Q: How can a nanobody grip a site where greasy helical side chains lie among charged groups and glycine-containing loops? The target is a transcriptional regulator from Burkholderiales, possibly just one domain of it.

Target: MKLHTYLSQERGRAAMLARALRVKPPTISEWRRGVKRVPITQCLPIERATGGEVTRADLRDDWRTVWPDYKQKPSKRK

Starting nanobody: QVQLVESGGGLVQVGGSLRLSCVVSGSSFSTALVGWYRQAPGKRREMVADILAAGFTNYAGSVKGRFTISRDNAKKTSYLQMNNVKPEDTGVYYCRLAYYGSYWGQGTQVTVSS

Structure prediction before any mutation:
Amino acid sequence: MKLHTYLSQERGRAAMLARALRVKPPTISEWRRGVKRVPITQCLPIERATGGEVTRADLRDDWRTVWPDYKQKPSKRK
Amino acid sequence: QVQLVESGGGLVQVGGSLRLSCVVSGSSFSTALVGWYRQAPGKRREMVADILAAGFTNYAGSVKGRFTISRDNAKKTSYLQMNNVKPEDTGVYYCRLAYYGSYWGQGTQVTVSS
């Protein structure tokens, strides 16, 4: 799901993610609003911190170029 | 296949304590996000607590300071310690695993008696 959607589902997710990534809360706000592009180096840390709720493909539209070997995980129905 | 089994539910008196457990099988538990949710009759399912793989937590305001979420990665288990329970804590408690998808247990009933 998109970062904005993930952070909007429950109060305190932005603060929790900021602590987990060791970034300032305003940085999370800028990313969720799309004011700044999520840096390539932060995409996998965000994906891991959210348990894949927010993937690198959700964070950047150029993900196929940045991670050419990346494949989306199979659904649980496979 | 991912399976989640909640246990530890039951009847508890107002002001009492109860510990819920969620045992996960068939996934990489150590990298997953775990959440506890609850649903009272006639109400929507609501988040109670989240815990990231690295141990960072988030709580609903209604339970903050009374409930504690934890995880034991070696046992692939999450715990929800419920202290000073109130009648409004009555409901079915569900464990959720976020690992490139959302996985749910069948739930465990908690009933707070006055």
């Amino acid at each position: 799901m998109k970062l904005h959607t993930y952070l909007s589902q429950e109060r305190g997710r932005a603060a929790m993610l900021a602590r987990a990534l060791r970034v300032k809360p305003p940085t999370i706000s800028e990313w969720r609003r799309g004011v700044k592009r999520v840096p390539i180096t932060q995409c996998l840390p965000i994906e891991r911190a959210t348990g894949g709720e927010v993937t690198r493909a959700d964070l950047r539209d150029d993900w196929r170029t940045v991670w050419p070997d990346y494949k989306q995980k199979p659904s649980k129905r496979k | 296949q991912v399976q989640l089994v909640e246990s530890g539910g039951g009847l508890v008196q107002v002001g009492g304590s109860l510990r819920l457990s969620c045992v996960v099988s068939g996934s990489s538990f150590s990298t997953a996000l775990v959440g506890w949710y609850r649903q009272a009759p006639g109400k929507r399912r609501e988040m109670v607590a989240d815990i990231l793989a690295a141990g960072f937590t988030n709580y609903a305001g209604s339970v903050k300071g009374r409930f504690t979420i934890s995880r034991d990665n070696a046992k692939k288990t999450s715990y929800l310690q419920m202290n000073n329970v109130k009648p409004e804590d009555t409901g079915v408690y569900y464990c959720r695993l976020a690992y490139y998808g959302s996985y749910w247990g069948q739930g465990t009933q908690v009933t707070v008696s006055s």

A: It has to cover nonpolar surface while finding partners for the polar groups it takes out of water. All structures and binding effects here are computed, with a model scoring the interface, and none is measured. Numbering is sequential along each chain and follows no antibody scheme.

Q: Starting in the binder's CDR2 loop, what does phenylalanine 56 to glycine do?

A: The variant is predicted to bind far more weakly. The ring rests against target Arg19 and Ala20, and without it the nanobody has no reliable placement. Glycine probably costs both surface coverage and loop stiffness.

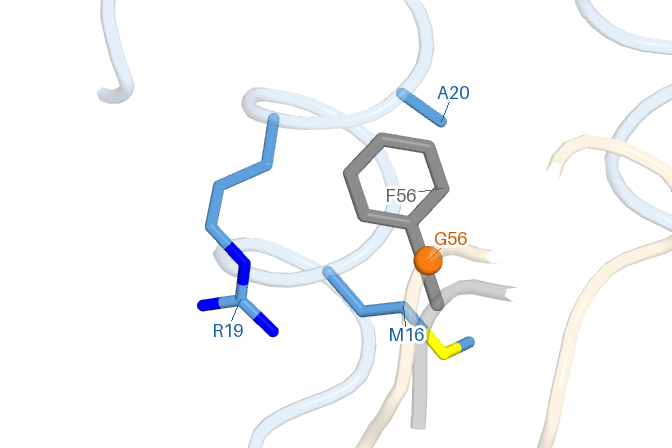
Phenylalanine 56 to glycine, with the old side chain in gray, the new residue in orange and target Met16, Arg19 and Ala20 in blue. In every panel, a dashed line is a polar contact in that particular model; the description keeps to bonds found in a majority of the models.

Q: And next door, threonine 57 to tyrosine?

A: It underperforms in silico. Binder Thr57 hydrogen-bonds through its backbone to target Arg19. Tyrosine has the same backbone atoms, so its bulk may be responsible, but the variant's pose is too uncertain to tell.

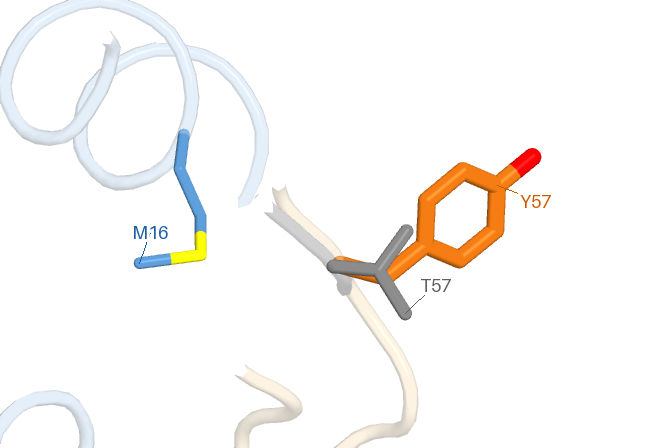
Threonine 57 to tyrosine, beside target Met16.

Q: What about tyrosine 100 to isoleucine, in CDR3?

A: That is far inferior by the score. The tyrosine hydrogen-bonds to target Glu47, lies against Glu47, Gly52, Thr55 and Lys73, and pairs backbone to backbone with Gly51. Isoleucine has neither ring nor hydroxyl, which may be why no convincing complex emerges.

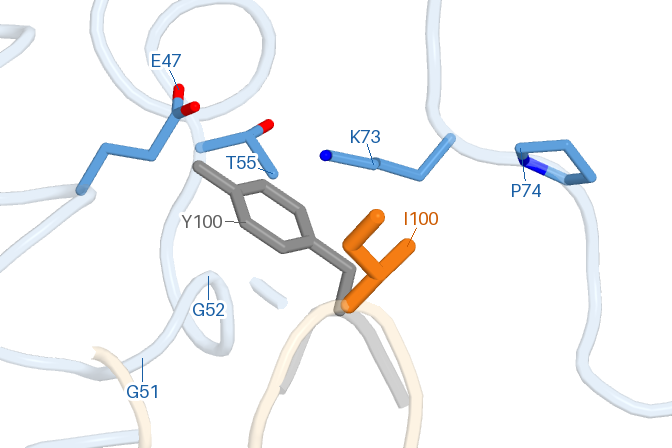
Tyrosine 100 to isoleucine, overlaid on the earlier pose, with target Glu47, Gly51, Gly52, Thr55 and Lys73.

Q: How does alanine 98 to tryptophan fare in the same loop?

A: It underperforms heavily in silico. The alanine's methyl sits against target Glu53, while the tryptophan variant cannot be placed with confidence. There is probably too little room for an indole ring. The starting sequence remains the working design.

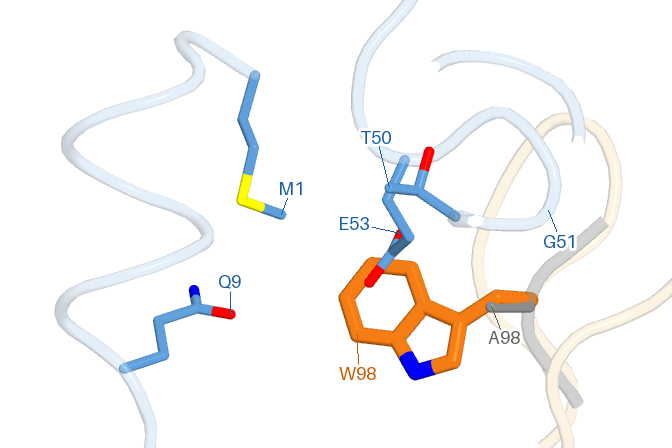
Alanine 98 to tryptophan, overlaid on the earlier pose, with target Thr50, Gly51 and Glu53.

Q: In CDR1, what comes of leucine 33 to asparagine?

A: This variant is predicted to bind far more tightly and becomes the working design. Leucine leans on target Thr50, whereas asparagine hydrogen-bonds to the backbone of target Ala49. Binder Leu52 loses its own contact with that alanine, but satisfying a backbone polar group seems to be worth more than the lost packing.

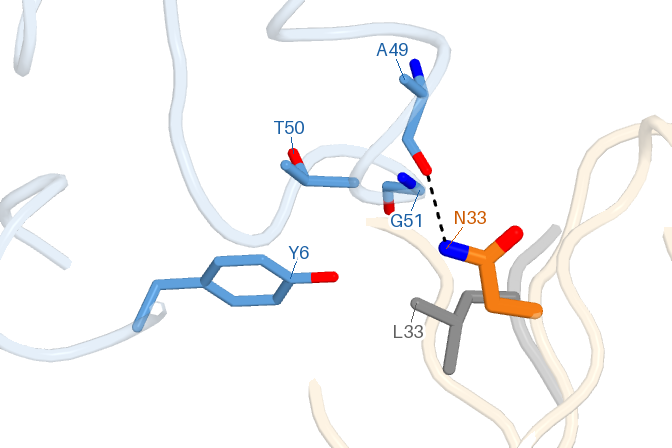
Leucine 33 to asparagine, with target Tyr6, Ala49, Thr50 and Gly51.

Q: With that in place, what about tyrosine 100 to phenylalanine?

A: Predicted binding is much weaker, and the pose becomes uncertain. Phenylalanine keeps the ring and lacks only the hydroxyl, which suggests that the hydrogen bond to target Glu47 matters. A bare ring may cover that carboxylate without giving it a partner.

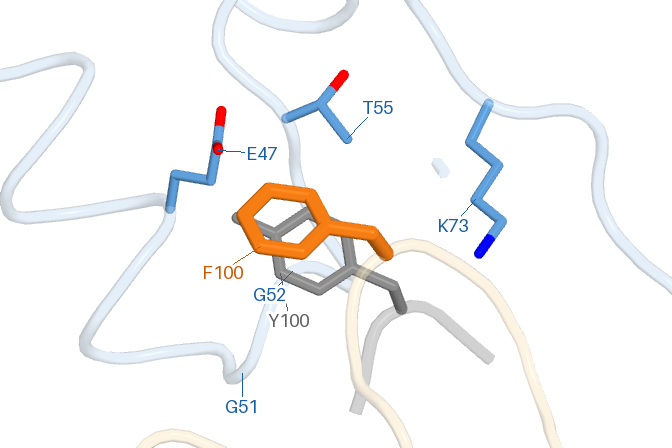
Tyrosine 100 to phenylalanine, with target Glu47, Gly51, Gly52, Thr55 and Lys73.

Q: And tyrosine 100 to histidine?

A: By the score it is far inferior, again without a trustworthy pose. Histidine can donate a hydrogen bond, but it is shorter and probably cannot reach target Glu47 as tyrosine does.

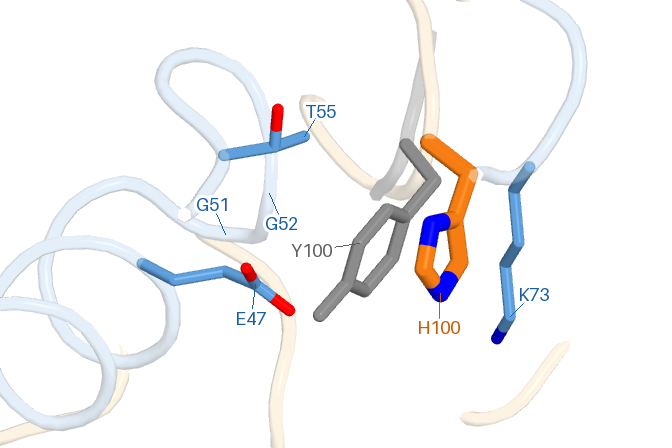
Tyrosine 100 to histidine, overlaid on the earlier pose, with target Glu47, Gly51, Gly52, Thr55 and Lys73.

Q: Back in CDR2, what does leucine 52 to tryptophan do?

A: It outperforms in silico and is carried forward. Leucine now reaches only target Met16, while tryptophan spreads across Tyr6, Met16, Leu17, Ala20 and Ala49. The salt bridge from binder Asp50 to target Arg13 disappears, but covering this largely nonpolar patch apparently more than repays it.

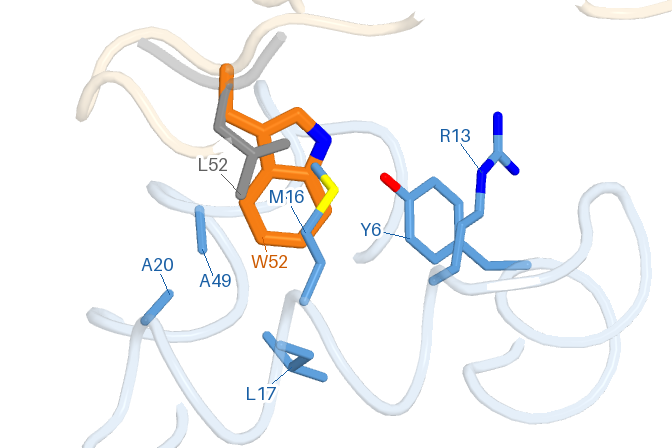
Leucine 52 to tryptophan, among target Tyr6, Arg13, Met16, Leu17, Ala20 and Ala49.

Q: What happens with two mutations together, aspartate 50 to threonine and phenylalanine 56 to leucine?

A: The pair is superior by the score, and both join the working design. The aspartate only grazes target Arg13, and threonine likewise only brushes target Glu10 and Met16. Leucine covers the same target residues as phenylalanine: Met16, Arg19 and Ala20. Shedding a poorly paired charge may help, or leucine may fit better, but neither mutation can be credited alone.

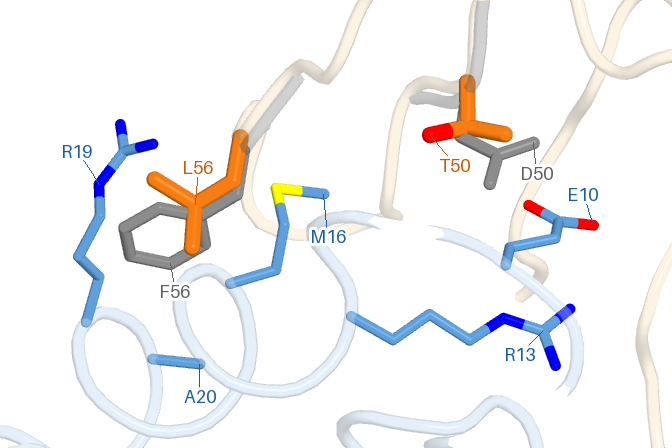
Aspartate 50 to threonine and phenylalanine 56 to leucine, with target Glu10, Arg13, Met16, Arg19 and Ala20.

Q: How about asparagine 58 to aspartate?

A: Predicted binding is about the same, so asparagine stays. Both side chains touch target Met16, but aspartate lacks the amide donor and loses the hydrogen bond to the backbone of target Arg11. That bond may add little, or the new charge may compensate near the target's arginines.

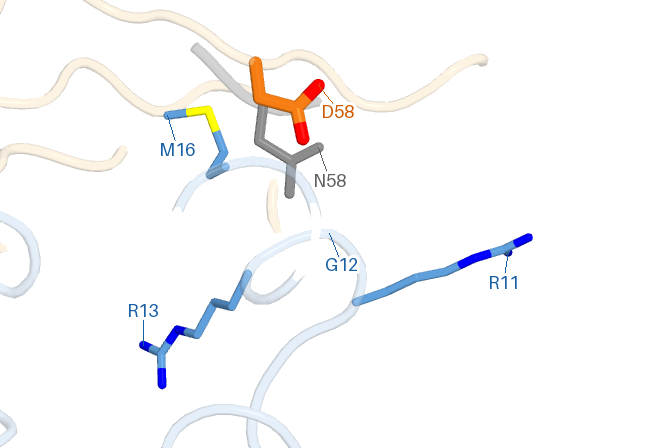
Asparagine 58 to aspartate, with target Arg11, Gly12, Arg13 and Met16.

Q: And tryptophan 52 to threonine?

A: The variant is predicted to bind more weakly. Threonine keeps target Met16 but gives up Leu17, Ala20 and Ala49. Binder Leu56 and Asn58 also lose their packing against that methionine, so the large ring may help seat its neighbours too.

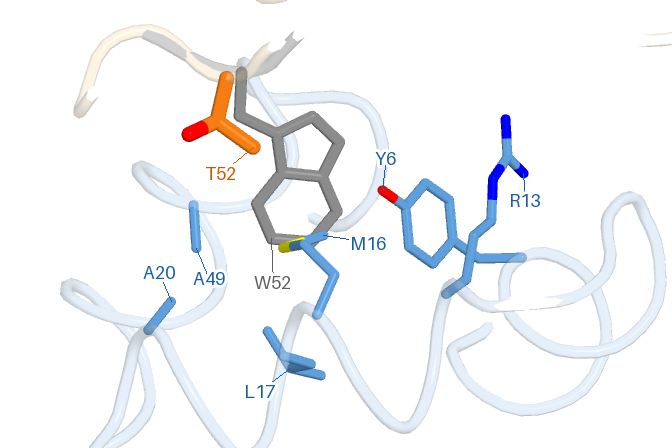
Tryptophan 52 to threonine, with target Met16, Leu17, Ala20 and Ala49.

Q: What does threonine 57 to valine change?

A: It comes out level in silico and is not kept. In the working design the threonine only skims target Met16 and Arg19, as does the similarly shaped valine. The hydroxyl appears dispensable.

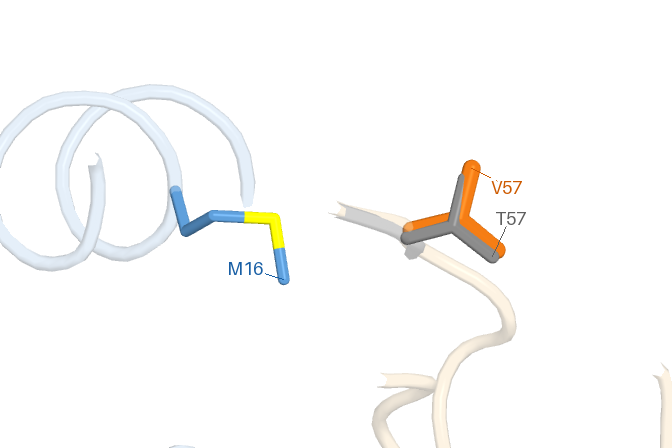
Threonine 57 to valine, beside target Met16.

Q: What about threonine 31 to phenylalanine, in CDR1?

A: The score hardly moves, and threonine remains. Either residue makes only glancing contact with target Gly51, so the added ring seems to find nothing to cover.

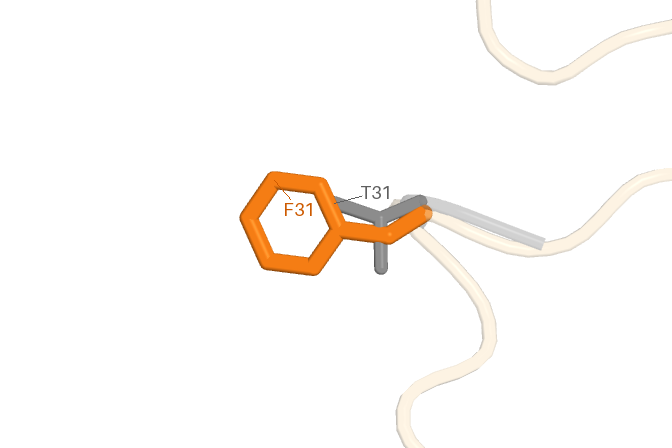
Threonine 31 to phenylalanine, with no target residue near enough to draw.

Q: How does tyrosine 100 to asparagine fare?

A: It underperforms the working design in silico. The backbone hydrogen bond with target Gly51 survives, but the bond to Glu47 and the packing against Glu47 and Gly52 are gone. Asparagine is polar but probably too short to replace them.

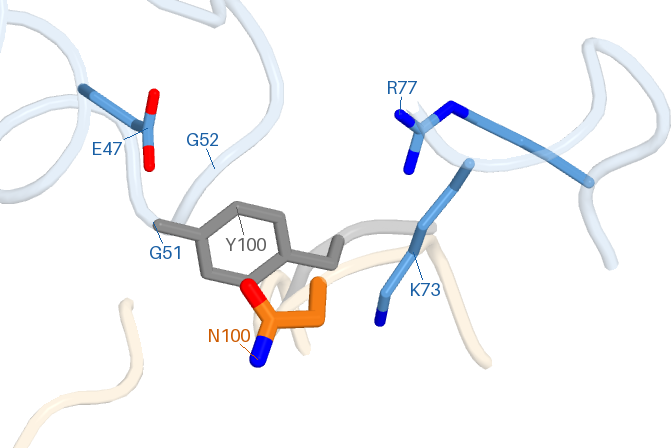
Tyrosine 100 to asparagine, with target Glu47, Gly51, Gly52, Lys73 and Arg77.

Q: And leucine 56 to valine?

A: The two are roughly tied by the score, so leucine stays. Valine still meets target Met16, Arg19 and Ala20, and binder Trp52 picks up a contact with target Tyr6 to no evident benefit. A modest nonpolar side chain seems sufficient here.

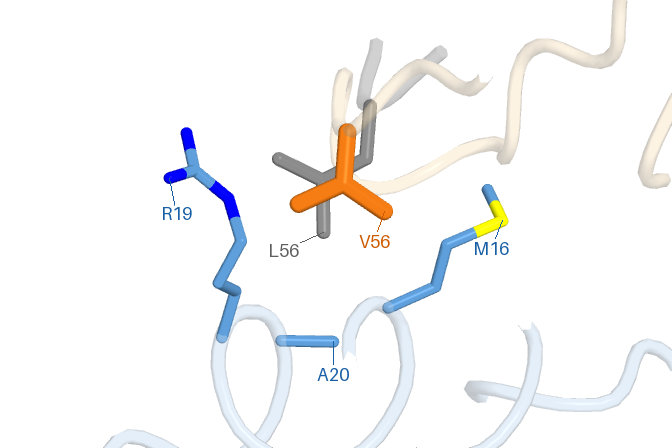
Leucine 56 to valine, with target Met16, Arg19 and Ala20.

Q: What does tyrosine 100 to threonine give?

A: Weaker predicted binding. Like asparagine, threonine holds the backbone bond to target Gly51 while losing Glu47 and Gly52. These two cost less than isoleucine, phenylalanine or histidine, but they sit in a different working design, so the gap need not come from the side chains.

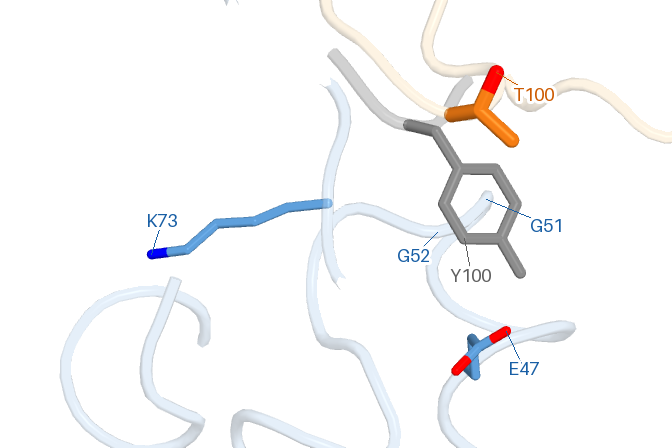
Tyrosine 100 to threonine, with target Glu47, Gly51, Gly52 and Lys73.

Q: What about leucine 56 to lysine together with arginine 96 to glutamine, in CDR3?

A: This variant is predicted to bind far more weakly. Lysine still lies against target Arg19 and Ala20, but it loses Met16 and brings a positive charge near that arginine. Glutamine gives up the salt bridge from binder Arg96 to target Glu53, though it also removes a like charge near target Arg13. Either mutation, or both, could account for the drop.

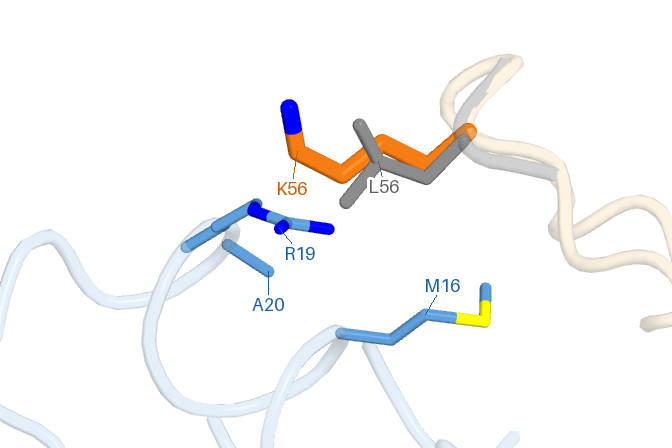
Leucine 56 to lysine, with target Met16, Arg19 and Ala20.

Q: Which design comes out best overall?

A: The one combining leucine 33 to asparagine, aspartate 50 to threonine, leucine 52 to tryptophan and phenylalanine 56 to leucine. It is predicted to bind far more tightly than the start, and its interface is modelled with confidence.

Final nanobody: QVQLVESGGGLVQVGGSLRLSCVVSGSSFSTANVGWYRQAPGKRREMVATIWAAGLTNYAGSVKGRFTISRDNAKKTSYLQMNNVKPEDTGVYYCRLAYYGSYWGQGTQVTVSS

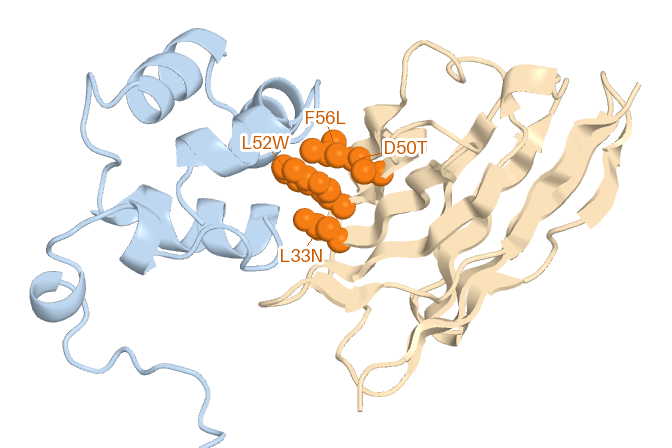
The whole final complex, with the target in pale blue, the binder in pale orange and the side chains that differ from the start as orange spheres.

Q: So what does this target want from a binder?

A: On the target's nonpolar patch around Met16, Leu17 and Ala20, the predictions favor a broad aromatic at binder position 52, flanked by a nonpolar side chain such as leucine or valine at 56. Elsewhere they favor polar groups with suitable reach: binder Asn33 for the backbone of target Ala49, and binder Tyr100 for target Glu47, where every replacement tried does worse.

Near target Glu53, they favor keeping the binder's small Ala98 and probably its salt-bridging Arg96, although that arginine is never changed alone. Binder framework residues Tyr37 and Met47 meet target Glu10, but their importance is untested. The binder tolerates phenylalanine at 31, valine at 57 and aspartate at 58 without gain.

The predictions argue against shrinking binder position 52, stripping 56 to glycine, placing large rings at 57 or 98, replacing Tyr100, and combining lysine at 56 with the loss of Arg96.